The target was an Asp23/Gls24 family envelope stress response protein from Actinomycetota.

Target sequence: MEGQASISSEVLARYAADAAREIDGVRGLVASQLYRHRGVRVSSEDGAVSIELHLDVDWGARFPELGRDVQQRVLEYLERMTGSRPAAVNVVIDSVGPSQ

Starting nanobody, numbered sequentially along its chain: EVQLVESGGGVVQPGGSLRLSCAASGFTFSTSNMYWYRQAAGIERELIASISSDGIIYYVDSVKGRFTISRDNSENTMYLQMNSLRAEDTGLYYCAKGNDGGGMSGGDADDAAYWGQGTLVTVSS

Here is the predicted structure of the unmutated complex.
């Protein structure tokens, strides 16, 4: 067993949000009363961390491709920054930007 | 042949909850984009939520925060958890399937191609 320092939900949410913003087609994240951590919900069950991102995306964005790219980037970034992978990275498209 | 069977509709008071199910057969569920639509009397059928084969979710504004779409690929079933129901949620709720290889996008296009018969939800005091 190795000792890992606990990472706060706010820090995890910040990392996830930063990673998501790097994907083309992501306009930003949608914060609400339910997702006060920058449009990111962090939950833990039996030590397994799950990340849920709520995105504002470009008009015409292809949801599956964009969502998969966000998932991959978030997984890679969190592993690099924290030394472990979350059990899940879920993407919810909460809004779509104006048509061009 | 593609079959989509909705269930779980009923009569509920405002503020109540219902859980709809869509049992799917006749296609590879795990690779299909799935949709919930609803139709109120005198109104065209409207998309309310979608979930890609990879689990990417979209909700329209009118249901955000109240409805939760989910899928269980091992049971070939999609769900819609409806909380905080309102009178304007009354209508016939349809499960729909996209074309194989079709996309979900943020725009006018959707790829729903196959439809169930619907399950009726009535919200009344």

Every structure and outcome described here came from computational prediction, and none was confirmed by experiment.

## Candidate 1: G102S

The change G102S, in the nanobody's CDR3, gave a better predicted binder and became the template. The starting design could not be placed reliably on the target, and the new S102 made no consistent contact, so contacts did not explain the gain. Replacing glycine may have limited the flexibility of this glycine-rich loop.

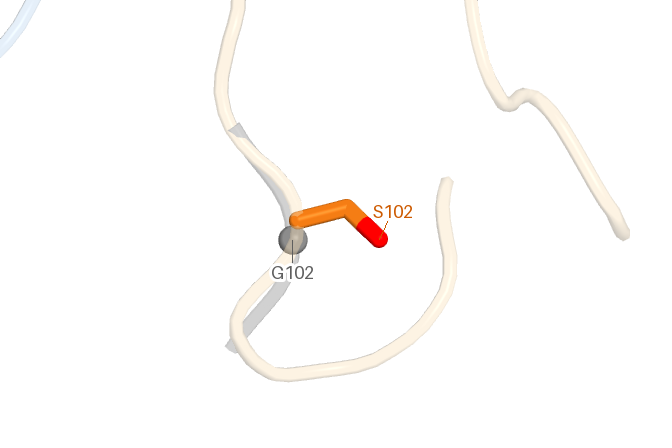
G102S, with no target residue near enough to draw; close-ups show old side chains in gray, new ones in orange and target residues in blue. Each close-up shows one of several predicted models, with close polar atoms joined by dashes; a bond that most other predictions lack is treated as absent in the text.

## Candidate 2: S105G

Predicted binding was reduced by S105G, also in CDR3, and the template was kept. S105 had rested against target R62, whereas the glycine variant had no dependable binding geometry. In this version of the loop, the serine may have supplied useful contact or restraint.

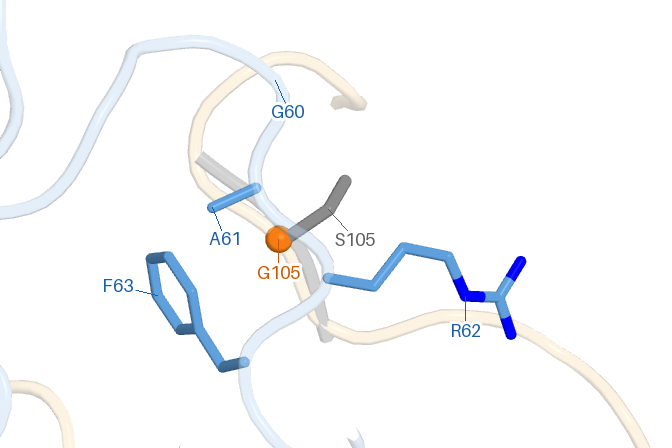
S105G beside target G60, A61, R62 and F63.

## Candidate 3: I57S

With I57S in CDR2, the nanobody was predicted to bind far more weakly. I57 had paired with a target strand through backbone hydrogen bonds to V91 and I93, while packing against V92. The variant could not be docked with confidence. Serine has the same backbone groups, so the pairing probably also relied on isoleucine's hydrophobic shape and preference for strands.

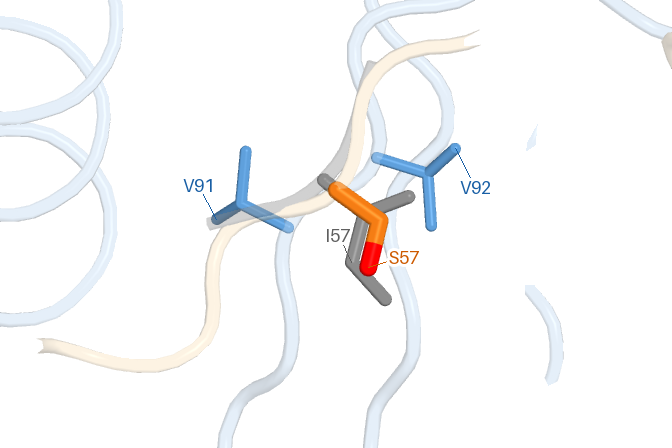
I57S overlaid on the template's pose, with target V91 and V92.

## Candidate 4: I57T/Y58N

The CDR2 pair I57T/Y58N was computed to be strongly unfavorable. In the template, I57 lay against target V92 and the Y58 ring against target F63 and I93; the variant yielded no reliable complex. Threonine kept isoleucine's branching, but both replacements were smaller and more polar, probably a poor match for this hydrophobic surface.

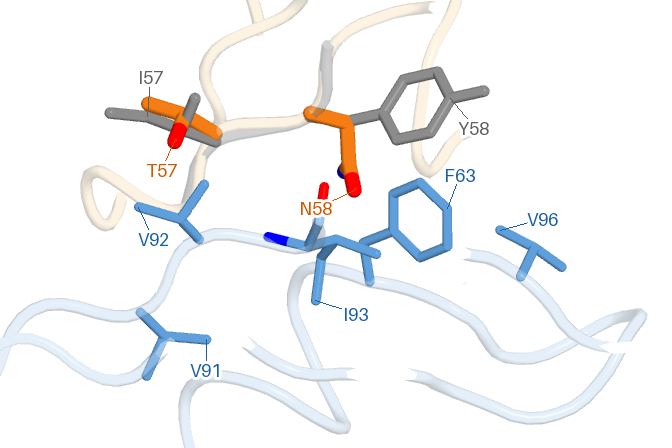
I57T/Y58N overlaid on the template's pose, with target F63, V91, V92, I93 and V96.

## Candidate 5: M104L/G107R

M104L/G107R in CDR3 produced a far better predicted binder, and both changes entered the template. L104 kept methionine's packing against target F63 and P64, though the backbone hydrogen bond to F63 was lost. Where G107 had only grazed target W59 and G60, R107 lay against W59 and hydrogen-bonded to the backbone of W59 and A61.

Elsewhere, binder I56 traded target F63 and I93 for Q71, binder S105 gained packing on F63, and binder S52 lost its packing on P64. Arginine can both cover an aromatic ring and donate hydrogen bonds, making it a plausible source of the gain, but neither change was tested alone.

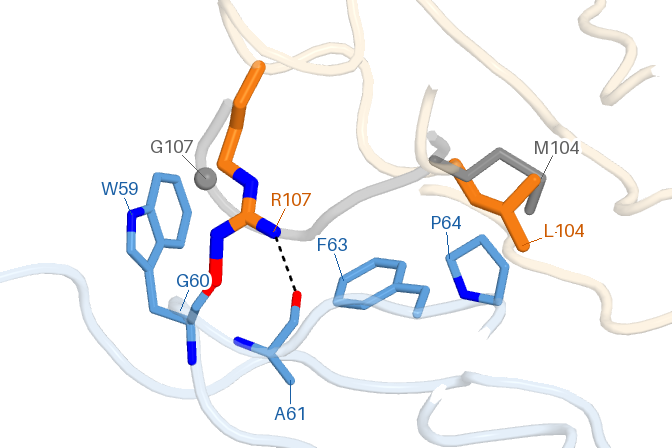
M104L/G107R with target W59, G60, A61, F63 and P64.

## Candidate 6: I56S/Y58W

Predicted binding was greatly reduced by I56S/Y58W in CDR2. I56 had bridged target G67 and Q71 on the helix and V91 on the strand, while Y58 met target F63, I93 and V96. No convincing arrangement remained. Serine may have left a gap, or tryptophan may have been too large for the tyrosine's site.

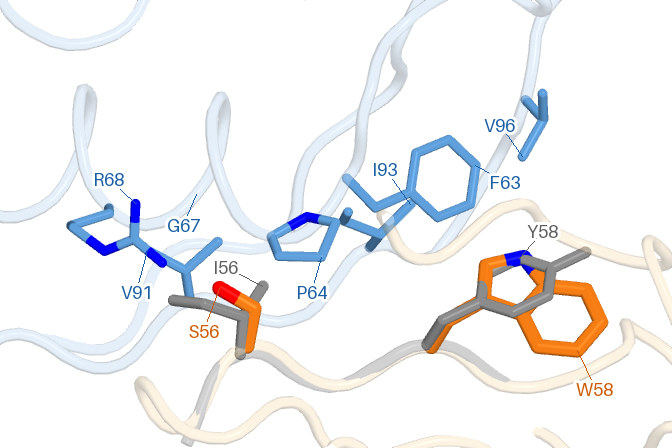
I56S/Y58W overlaid on the template's pose, with target F63, P64, G67, R68, V91, I93 and V96.

## Candidate 7: N99D/L104M

The CDR3 changes N99D/L104M made a much poorer predicted binder. Neither residue at position 99 touched the target consistently. M104 packed against target F63 and P64, as leucine had, and recovered the backbone hydrogen bond to F63. Binder S52 and I56 regained target P64 and I93, respectively, while binder S105 lost F63. These shifts did not explain so large a decline, which could have come from the added charge, the return to methionine or both.

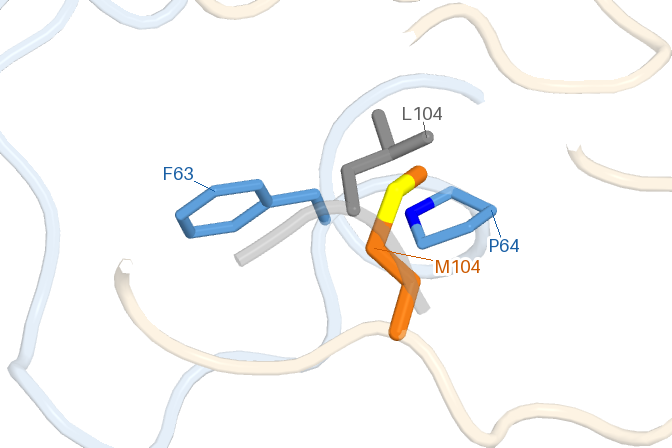
L104M beside target F63 and P64.

## Candidate 8: G103P

G103P in CDR3 was computed to be highly unfavorable. G103 had only brushed target R62 and P64, yet with proline the nanobody had no well-defined position on the target. The loop may have needed the small size or unusual backbone angles of glycine, neither of which proline offers.

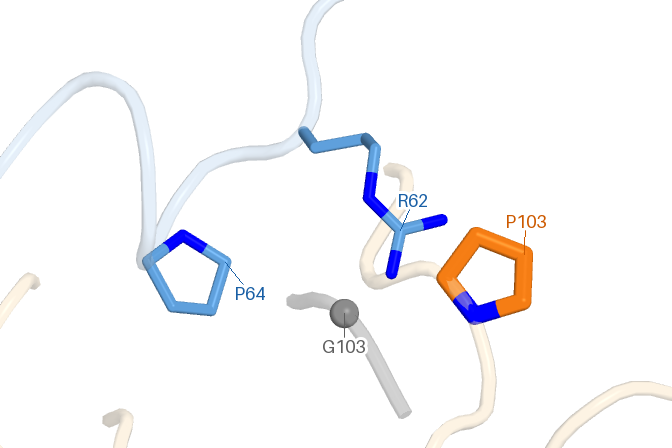
G103P near target R62 and P64.

## Candidate 9: N33F/S105N

The candidate carrying N33F/S105N, in CDR1 and CDR3, was predicted to bind much more weakly. N33 had made marginal contact with target P64, and S105 had sat against target F63. Both replacements were larger and may have crowded this end of the target helix, although the modelled complex was too uncertain to show it.

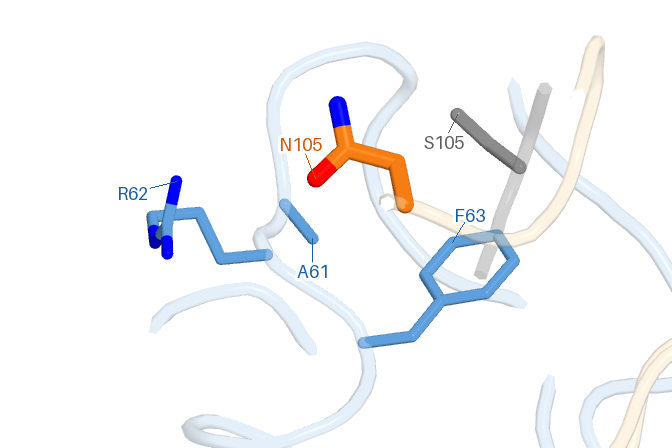
S105N with target A61, R62 and F63.

## Candidate 10: S102Q/R107F

S102Q/R107F in CDR3 sharply reduced predicted binding. S102 had lightly touched target R62 and P64, whereas R107 had packed on target W59 and bonded to the backbone of W59 and A61. The variant lacked a credible binding mode. Phenylalanine's side chain cannot donate hydrogen bonds, which offered a likely explanation without excluding a cost from glutamine.

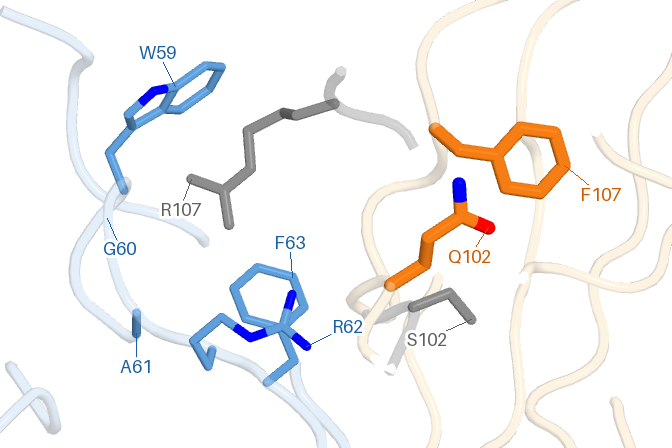
S102Q/R107F overlaid on the template's pose, with target W59, G60, A61, R62 and F63.

## Candidate 11: N33M/I57M

A far poorer predicted binder resulted from N33M/I57M, in CDR1 and CDR2. N33 had been at the fringe of target P64 and I57 paired with the target strand, but the variant's placement was uncertain. Methionine is hydrophobic yet unbranched and flexible, so it may have supported the pairing less well. The longer side chain at position 33 could also have been responsible.

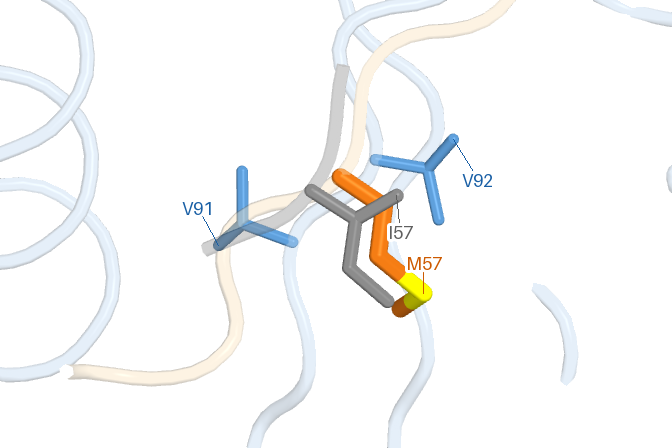
I57M beside target V91 and V92.

## Candidate 12: T31D/S105G

With T31D/S105G, in CDR1 and CDR3, the nanobody was predicted to bind more tightly, and it became the template. Position 31 made no stable contact before or after, and G105 only skimmed target F63, where serine had packed. Binder R107 now bonded to the backbone of target W59 through its own backbone instead of its side chain, and framework K64 lost its packing on target D94.

The contacts did not clearly account for the gain. S105G alone had been unfavorable in candidate 2, so either T31D outweighed it or glycine was better suited to the loop once L104 and R107 were present.

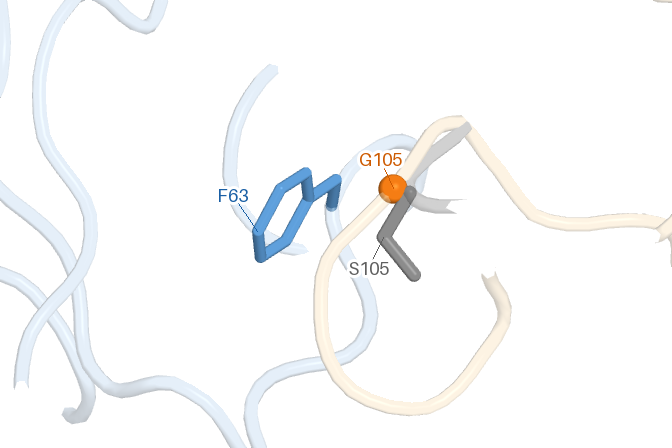
S105G beside target F63.

## Candidate 13: G103Y

Predicted binding was heavily reduced by G103Y in CDR3. Glycine's glancing contacts with target R62 and P64 gave way to a complex that could not be modelled reliably. Since proline had fared similarly, two very different replacements suggested that the loop depended on glycine's size or backbone freedom here.

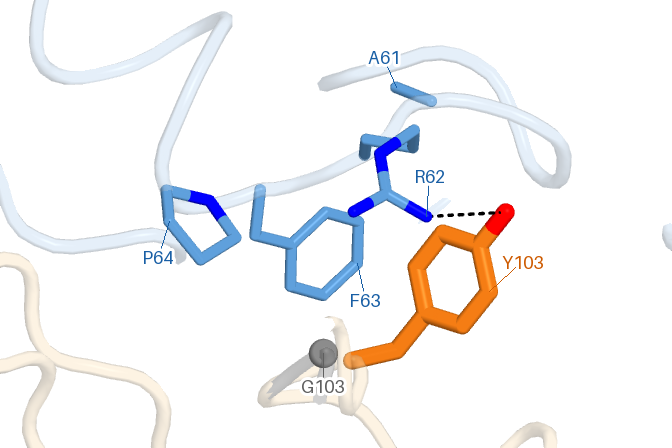
G103Y with target A61, R62, F63 and P64.

## Candidate 14: D54L/S102E

D54L/S102E, in CDR2 and CDR3, was computed to be very unfavorable. D54 had formed a salt bridge with R68 on the target helix, and S102 had lain just within reach of target R62 and P64. The variant found no clear orientation. Leucine could not form that salt bridge, a probable cost, although the glutamate's effect could not be separated from it.

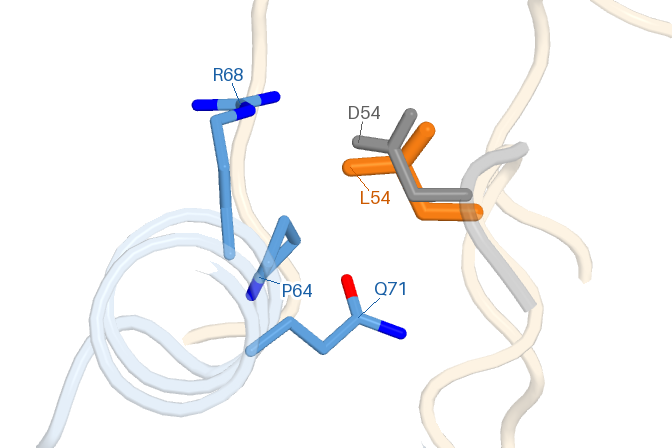
D54L with target P64, R68 and Q71.

## Candidate 15: I57M/G106Y

The pair I57M/G106Y, in CDR2 and CDR3, gave a much poorer predicted binder. M57 retained the backbone bonds to target V91 and I93 and the packing on V92. Y106 packed against target F63 and P64, where glycine had scarcely reached W59 and F63.

Binder I56 gained contact with target I93, and binder R107 gained packing on F63 and a hydrogen bond to the W59 backbone. However, binder L104 lost both F63 and P64, and binder Y58 lost V96. The new tyrosine appeared to displace L104, so the added contacts may have replaced more useful ones, though M57 could have contributed too.

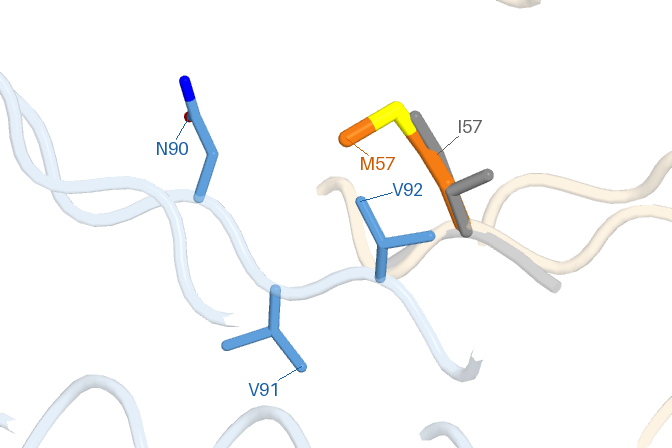
I57M with target N90, V91 and V92.

## Candidate 16: S52T/Y58N

After S52T/Y58N in CDR2, the nanobody was predicted to bind far more weakly. S52 had made slight contact with target P64, and Y58 had covered target F63, I93 and V96. As in candidate 4, which shared Y58N, no trustworthy complex emerged. This pointed to the loss of the aromatic ring, although a second change was present each time.

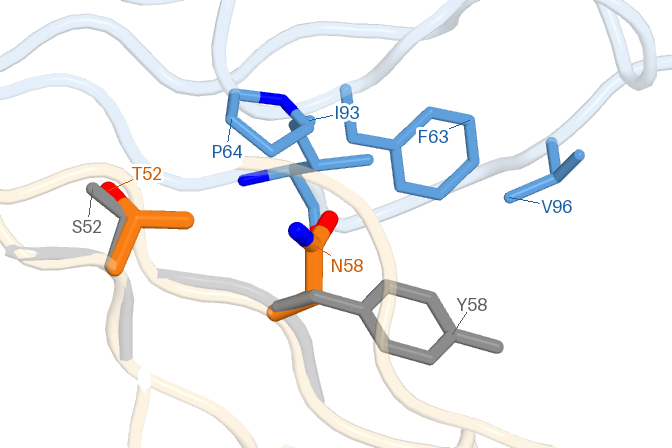
S52T/Y58N overlaid on the template's pose, with target F63, P64, I93 and V96.

## Candidate 17: I56S/Y58E

I56S/Y58E in CDR2 was computed to be strongly unfavorable. I56 had packed against target G67, Q71 and V91, and Y58 against the adjoining hydrophobic patch; the variant's interface was unresolved. Serine offered less nonpolar surface, and glutamate would probably have been costly to bury there.

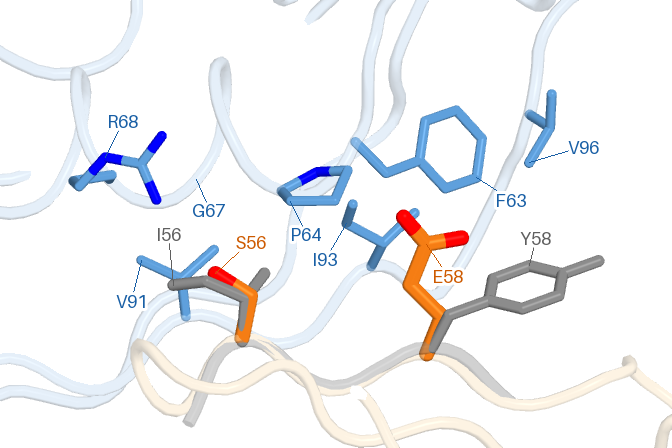
I56S/Y58E overlaid on the template's pose, with target F63, P64, G67, R68, V91, I93 and V96.

## Candidate 18: D54S/I57F

The CDR2 changes D54S/I57F greatly reduced predicted binding. D54 had paired with target R68 and I57 with the strand around target V92, but the variant could not be positioned with certainty. Serine lacked the charge for a salt bridge, and phenylalanine may have been too bulky beside the strand.

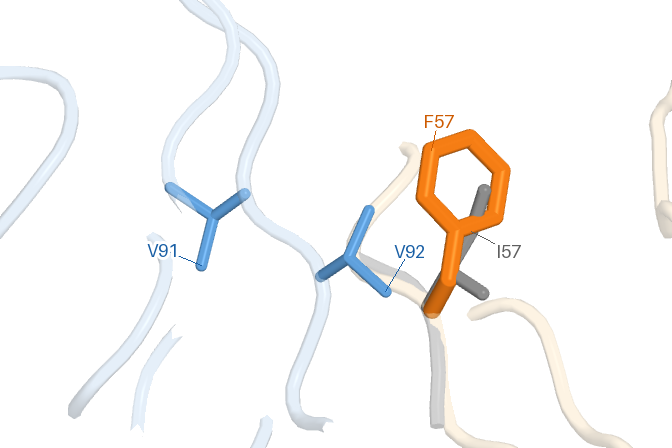
I57F overlaid on the template's pose, with target V91 and V92.

## Candidate 19: R107I/D108E

R107I/D108E in CDR3 made a far poorer predicted binder. R107 had held target W59 and G60 through packing and hydrogen bonds, while D108 formed a salt bridge with target R62. The variant had no reliable fit. Isoleucine lacked arginine's reach and polar tip, and glutamate, though still acidic, may have been too long for the salt bridge.

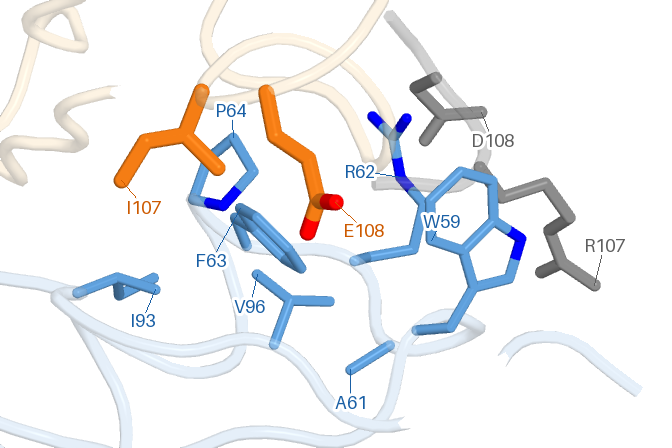
R107I/D108E overlaid on the template's pose, with target W59, A61, R62, F63, P64, I93 and V96.

## The resulting design and the target's preferences

The best design was candidate 12, which carried T31D/G102S/M104L/S105G/G107R. It was a far better predicted binder than the starting nanobody, and its interface was modelled with moderate confidence.

Final sequence: EVQLVESGGGVVQPGGSLRLSCAASGFTFSDSNMYWYRQAAGIERELIASISSDGIIYYVDSVKGRFTISRDNSENTMYLQMNSLRAEDTGLYYCAKGNDGSGLGGRDADDAAYWGQGTLVTVSS

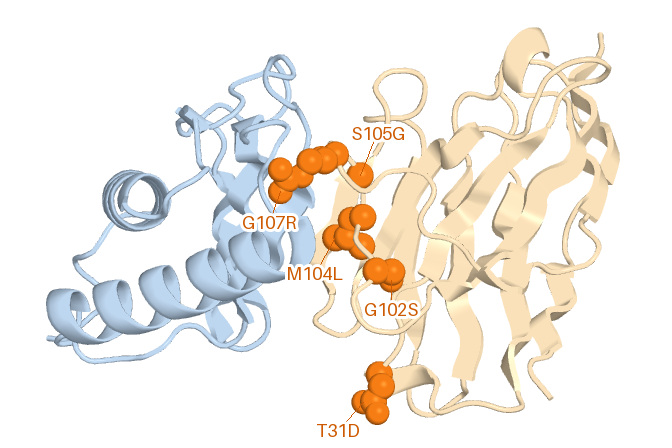
The whole final complex, with the target in pale blue, the binder in pale orange and side chains that differ from the start as orange spheres.

The predictions favored a CDR2 that paired with the target strand. Binder I57 and Y59 supplied backbone hydrogen bonds and packed on target V92, while framework K64 bonded to the backbone of target D94. The preferred side chains were branched and hydrophobic at binder positions 56 and 57, tyrosine at 58 against target F63, I93 and V96, and acidic at 54 opposite target R68.

In CDR3, the predictions favored glycine at 103, leucine at 104 against target F63 and P64, and arginine at 107 along target W59 and G60. Aspartate at 108 paired with target R62, which also bonded to the backbone of binder G101. Serine was preferred to glycine at 102 despite making little contact.

Changes to avoid, as computed, were small polar or charged residues at binder positions 56 to 58, larger residues at 33, 57, 58, 103 or 106, and loss of the charges at 54 and 107. Most of these preferences were inferred from paired changes, with the most direct support for I57, S102 and G103.